Designing a nanobody against a halobacterial output domain-containing protein

How does a binder grip a surface that mixes exposed charges with residues that have almost no side chain? This site, on an archaeal halobacterial output domain-containing protein, presents a helix bearing two aspartates, a loop of glycine and alanine, and a neighbouring stretch where an arginine and a valine lie among glutamates.

Target sequence: MNTAPVREHLLGERREWVQTAIDCADAVASGWGGATTTDSETVVSPYRTTLDRAGVLANAPAVLRECVEAAGERLSANPVAAPPYVVVTSEGLLLRATLDERLLVRVRVFGLADGTYERVNESPAETVAVELA

Starting nanobody: QWQLVESGGGLVQAGGSLRLSCTASGFTGSLRIAGWYRQTAGNEREWVAFITESGFTLYADSVKGRFTISRDNAKNTVYLQMNSLKPEDTAVYYCAARLRGNLSKLHWGQGTPVTVSS

Folding the sequences together gives this model.
Amino acid sequence: MNTAPVREHLLGERREWVQTAIDCADAVASGWGGATTTDSETVVSPYRTTLDRAGVLANAPAVLRECVEAAGERLSANPVAAPPYVVVTSEGLLLRATLDERLLVRVRVFGLADGTYERVNESPAETVAVELA
Amino acid sequence: QWQLVESGGGLVQAGGSLRLSCTASGFTGSLRIAGWYRQTAGNEREWVAFITESGFTLYADSVKGRFTISRDNAKNTVYLQMNSLKPEDTAVYYCAARLRGNLSKLHWGQGTPVTVSS
């Protein structure tokens, strides 16, 4: 299973979807009133709400299926916009598929260190990570 | 040295309108995200609206439908059109921005006072 085509798909055909997820993270960080926050209530829940209102979560199952197909595989069932397929985490958005290996697509927009959240990564290329686990 | 400069504040009767502007004076780069906050005496600054470089907008519930944020990237200027103003909107309005290439620093303007009389 090859991750390069998955990354190419996300940064090409789905670039707008990735950019919208980035914009949502910028939105959340703008509500902190400073560069960082230590209040987890101002990060994950607002990010999920903002992603939902922007249509990012509604499209996430289709994006995941496309990523699996770009890797040369096929999902046995249609994914839904919920765990285990679509997860909003303290670091951003995670798409997950279990195949011969586990495909992980990360939209990395927050850093967390010692209880402090910050906004990380600016471009789609910096933000997207594709892994096999 | 560059700075964010707000203008357009003043005194207006309830139901009236004002247009705030915020210009990045002396800046040649790109504003990653820009927005407006407001502050009343004795309280923390309250987020009002923001707009991203790509044009995505979001509003606080208290102003949704009454305020519109927009930007002119060629002028490095952000606008807040405030309609149907209420006495509760009385505050000092601050422009704030993050720059492309520096997500860790939030830049603030000096503030422009808005008073909405009943």

Every structure and outcome here reflects a computed view of the interface, with nothing measured in a laboratory. Each round edits the parent, the best design so far. Numbering runs sequentially along each chain, without an antibody scheme, and residues belong to the nanobody unless marked as the target's.

1. What does L103I do in CDR3? It is predicted to diminish binding. Leucine rests against target R119, V120 and E122, whereas the isoleucine variant cannot be placed reliably. Isoleucine branches closer to the backbone, but no contacts are available to explain the loss. The parent stays.

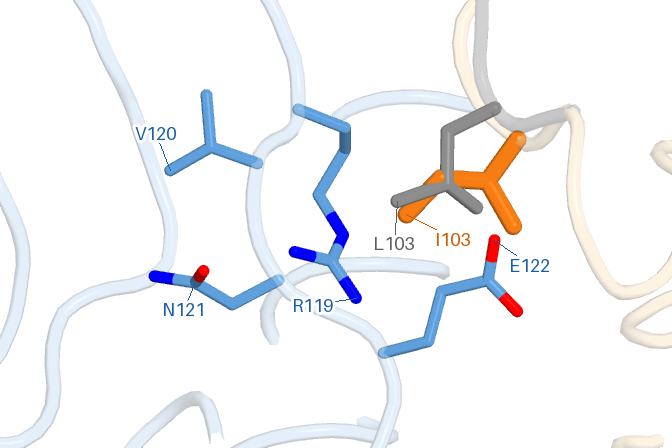
L103I beside target R119, V120, N121 and E122, with the old side chain gray, the new one orange and target residues blue. Throughout, dashed lines are the polar contacts of just the one model drawn; the text counts only contacts that most of the models share.

2. How does T52S fare in CDR2? It is predicted to be tolerated. Serine keeps threonine's contact with target D23 and adds a hydrogen bond to it, while F50 trades contact with target S30 for target D26. With no clear gain, the edit is not kept.

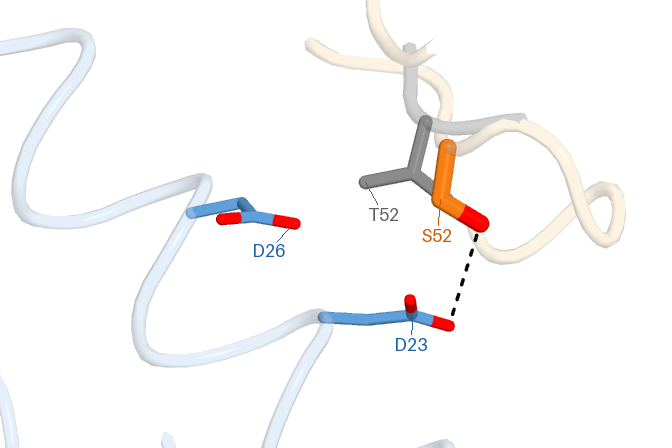
T52S with target D23 and D26.

3. What follows from S54Y, also in CDR2? Affinity is expected to fall sharply. Serine hydrogen-bonds to target D23, and with tyrosine the binding arrangement becomes uncertain. The ring may be too bulky so close to the helix. The parent is retained.

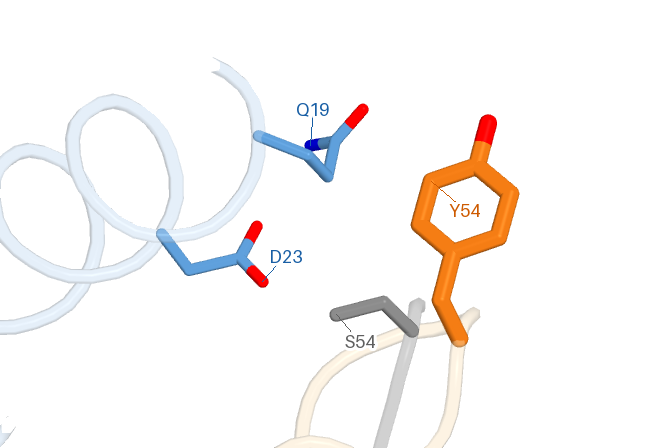
S54Y with target Q19 and D23.

4. What about N102Y in CDR3? It is predicted to be damaging and is dropped. Asparagine only grazes target E122, yet the tyrosine variant has no dependable placement. So faint a contact does little to explain the result.

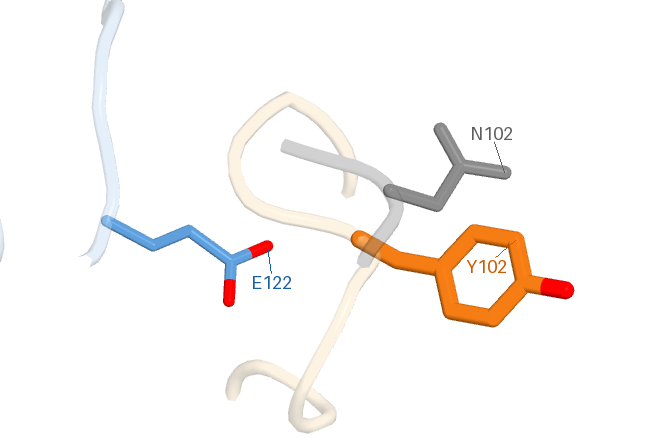
N102Y with target E122.

5. How does CDR3 respond to S104F? The edit is expected to reduce affinity, so the parent stands. Serine just brushes target A35, and the complex with phenylalanine is too uncertain to interpret. A large side chain may fit poorly at this edge.

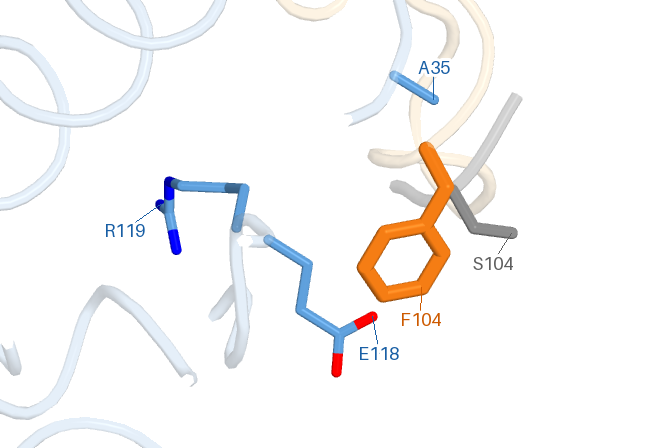
S104F with target A35, E118 and R119.

6. What happens with R32K in CDR1? It is predicted to be severely damaging and is discarded. Arginine forms a salt bridge with target D26 and a hydrogen bond to the backbone of target E122, although it sits near the like charge of target R119. Lysine yields no trustworthy arrangement, suggesting that positive charge alone is insufficient here.

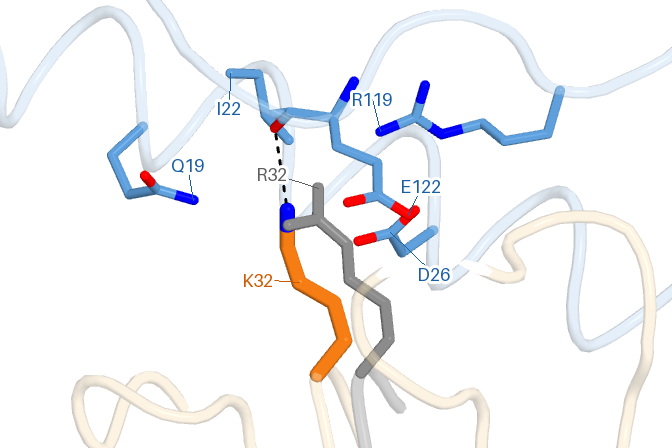
R32K with target Q19, I22, D26, R119 and E122.

7. What does R32Y/T52S/L103I do across the three CDRs? It is predicted to boost binding greatly and becomes the parent. Y32 gives up the salt bridge but hydrogen-bonds to target D26 and R119, plausibly relieving repulsion between the two arginines. S52 adds a hydrogen bond to target D23, and I103 keeps leucine's contacts. R98 shifts its hydrogen bonding from the backbone of target A29 and G34 to that of target A35. Since T52S alone is neutral and L103I alone is harmful, tyrosine is a tempting explanation, but the credit belongs to the combination.

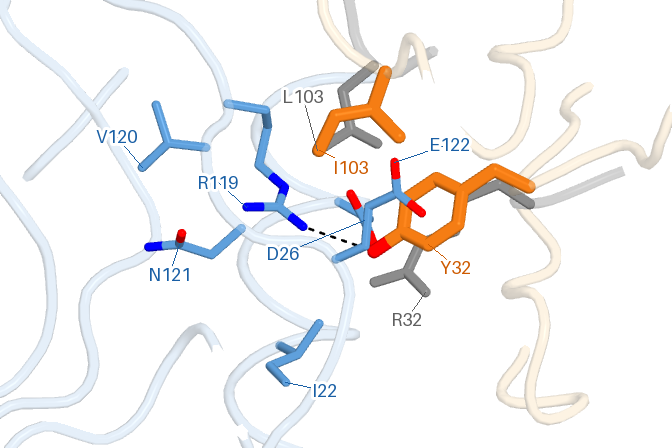
R32Y/L103I with target I22, D26, R119, V120, N121 and E122.

8. How does I33V/S52E/F56M fare in CDR1 and CDR2? It is expected to reduce affinity greatly and is not kept. V33 still meets target D26, and M56 still meets target D23. E52, however, replaces a hydrogen bond with a negative charge near both aspartates, and the nanobody shifts. Repulsion is a likely contributor, though no edit is isolated.

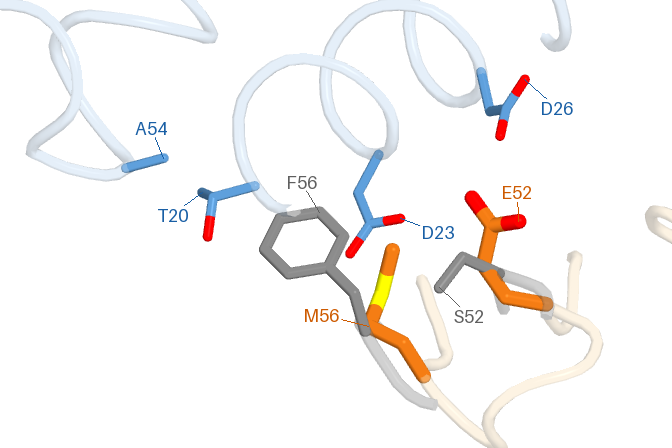
S52E/F56M with target T20, D23, D26 and A54.

9. What comes of S52N/S54G/R98Y in CDR2 and CDR3? Predicted binding diminishes steeply, and the parent stays. Both serines hydrogen-bond to target D23, while R98 bonds to the backbone of target A35. With all three replaced, no reliable complex emerges, and the loss cannot be assigned to one edit.

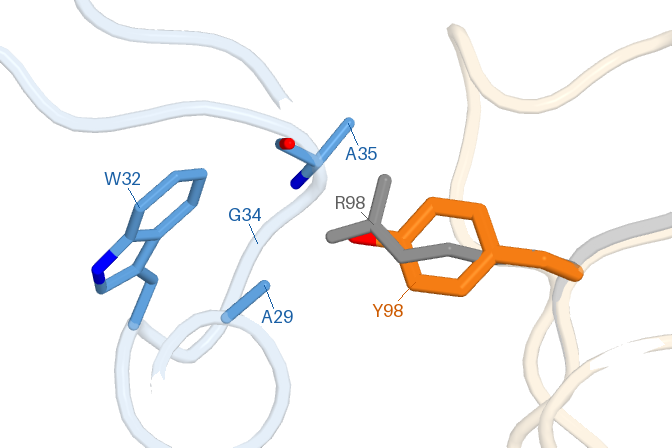
R98Y, laid onto the parent's pose, with target A29, W32, G34 and A35.

10. What does E53S do in CDR2? It is predicted to be highly advantageous and is carried forward. Glutamate has no steady target contact, and serine only skims target Q19 and D23. Elsewhere, R100 gains packing and a salt bridge with target E122, while Y37 loses packing against target S30. Removing a negative charge near the acidic helix probably matters more than anything serine touches.

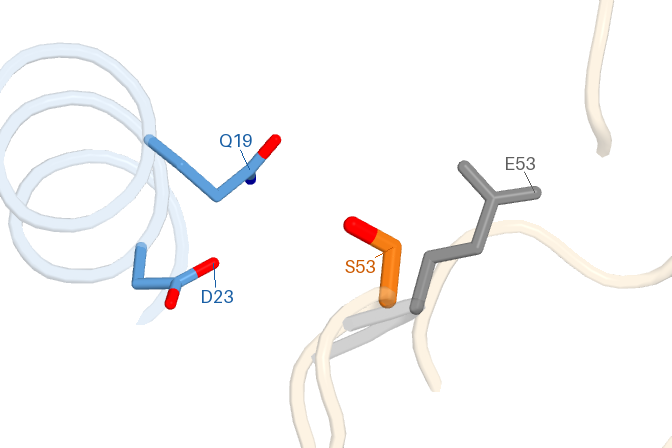
E53S with target Q19 and D23.

11. How do CDR2 and CDR3 take F50H/I103W/S104Q? The set is predicted to be very damaging and is dropped. H50 and W103 keep the old contacts and add hydrogen bonds to target S30 and E122, respectively, while Q104 remains peripheral. But Y32 loses its bond to target R119, and S54 and R100 lose packing. The new bonds may come at the expense of the surrounding fit.

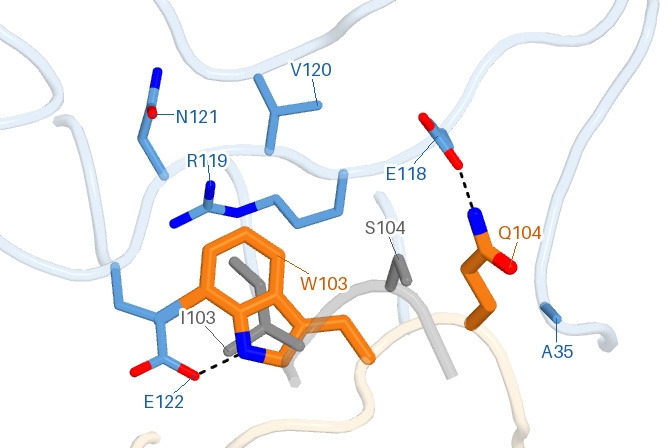
I103W/S104Q with target A35, E118, R119, V120, N121 and E122.

12. What is the effect of K105W in CDR3? It is expected to reduce affinity, leaving the parent in place. Lysine and tryptophan both scarcely reach target A35. R100 loses packing against target E122 but keeps its salt bridge, so the contacts offer no clear explanation.

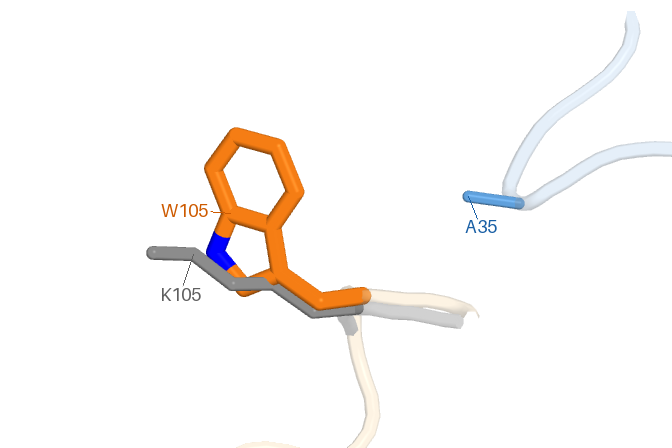
K105W with target A35.

13. What about F50R in CDR2? It is predicted to diminish binding sharply and is rejected. Phenylalanine lies across target D26, A27 and S30, whereas the arginine variant's position is uncertain. Despite the nearby aspartate, this patch seems to suit a nonpolar ring better than a flexible, charged chain.

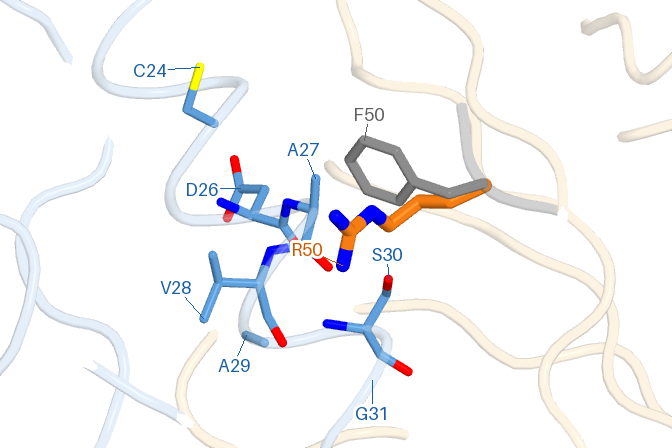
F50R, laid onto the parent's pose, with target C24, D26, A27, V28, A29, S30 and G31.

14. How does I103V fare in CDR3? It is predicted to be damaging, so isoleucine stays. Isoleucine spans target R119, V120, N121 and E122, but valine reaches only target V120 and E122. One carbon smaller, it probably covers too little of this stretch.

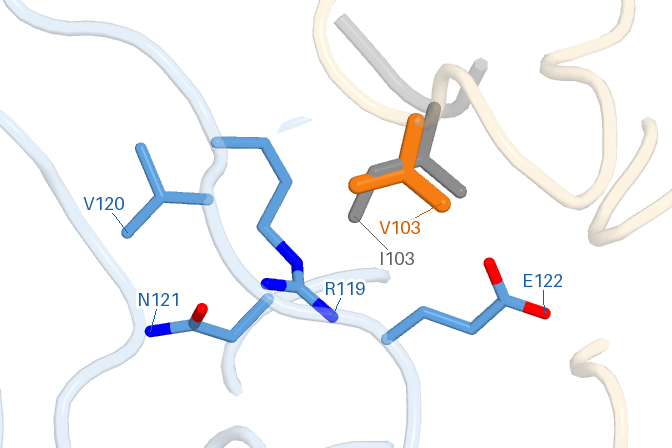
I103V with target R119, V120, N121 and E122.

15. What does the CDR3 charge reversal K105E do? Expected affinity is about unchanged, and the parent is retained. Glutamate, like lysine, merely brushes target A35, so charge here seems unimportant. R100 again loses packing against target E122, suggesting that this loss alone does not explain round 12.

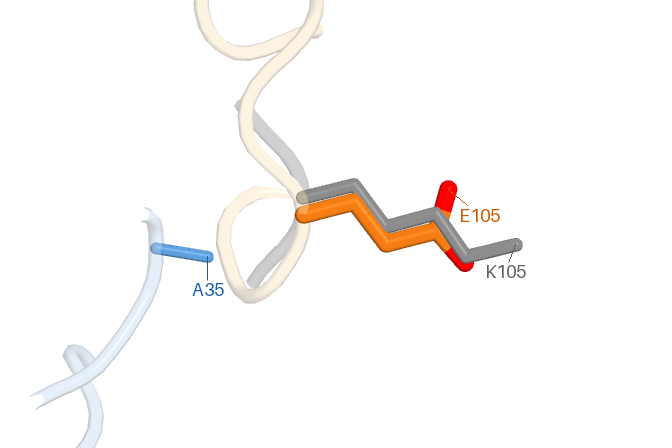
K105E with target A35.

16. And L106V, next along CDR3? It is predicted to be tolerated, though it is not adopted. Leucine covers target G34 and A35, while valine keeps only the latter contact, and R100 loses packing against target E122. The longer reach appears dispensable.

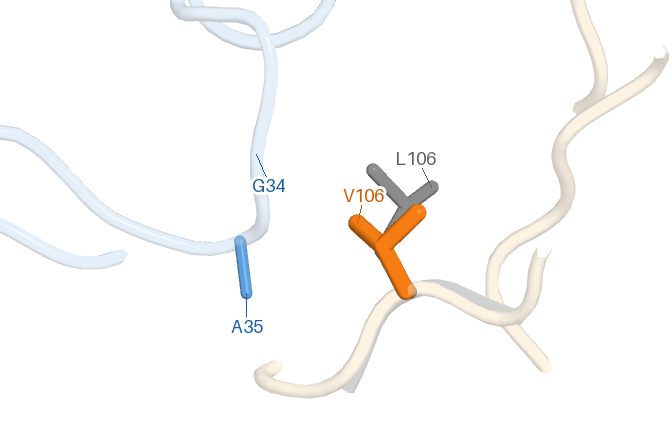
L106V with target G34 and A35.

17. What results from Y32F/S53N/R100L, one edit in each CDR? It is expected to reduce affinity severely and is discarded. Phenylalanine lacks the hydroxyl that bonds to target D26 and R119, leucine cannot form the salt bridge to target E122, and asparagine enlarges a residue at the rim. The variant cannot be placed with confidence, and any of the three edits may contribute.

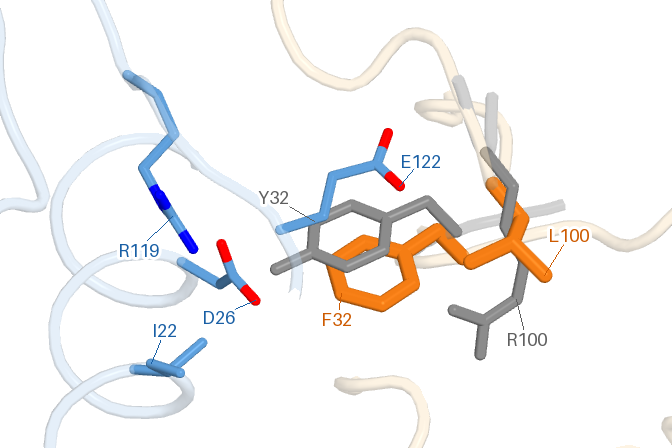
Y32F/R100L with target I22, D26, R119 and E122.

18. How does F50Y/F56H/L106I fare in CDR2 and CDR3? It is predicted to be strongly damaging, and the parent stands. Y50 and I106 preserve the old contacts, but H56 hardly reaches target D23, against which phenylalanine rests. S52 also loses its hold on that aspartate, and S54 parts from target Q19. A looser grip on the helix is a plausible cause, though the edits are not separated.

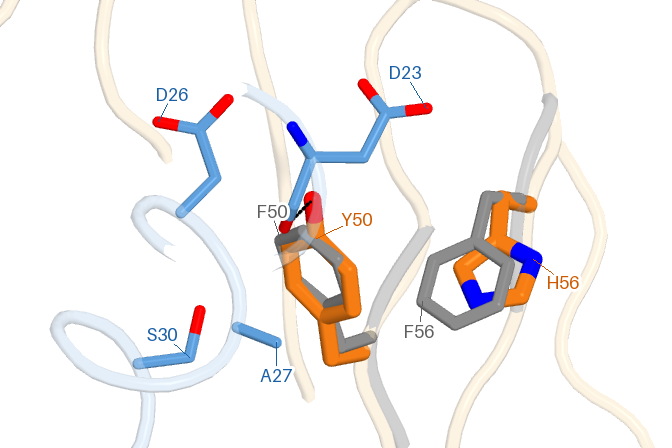
F50Y/F56H with target D23, D26, A27 and S30.

The best design is the parent from round 10, carrying R32Y/T52S/E53S/L103I. Its interface is modelled with confidence, and it is predicted to bind far better than the starting nanobody.

Final sequence: QWQLVESGGGLVQAGGSLRLSCTASGFTGSLYIAGWYRQTAGNEREWVAFISSSGFTLYADSVKGRFTISRDNAKNTVYLQMNSLKPEDTAVYYCAARLRGNISKLHWGQGTPVTVSS

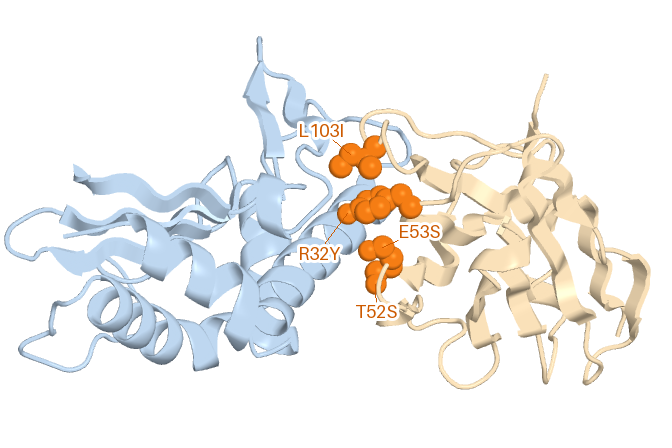
The whole final complex, with the target pale blue, the nanobody pale orange and side chains that differ from the start as orange spheres.

What does this target want from a binder? Along its acidic helix, the predictions favor neutral hydrogen-bond donors: small hydroxyl side chains at 52 and 54 for target D23 and, within the best combination, tyrosine at 32 to link target D26 and R119. They also favor serine over glutamate at 53. I33, F50 and F56 supply nonpolar packing, while Y37 and R98 hold the target's backbone. In CDR3, R100 and the backbone of G101 engage target E122, and I103 covers target R119 through E122. Position 105 accepts either charge, and 106 accepts a shorter aliphatic side chain.

The predictions argue against acidic residues near the helix's aspartates, arginine at 50, lysine at 32, valine at 103, and the large aromatics tried at 54, 102, 104 and 105. Above all, they favor keeping the hydrogen bonds around target D23, D26 and R119 intact together.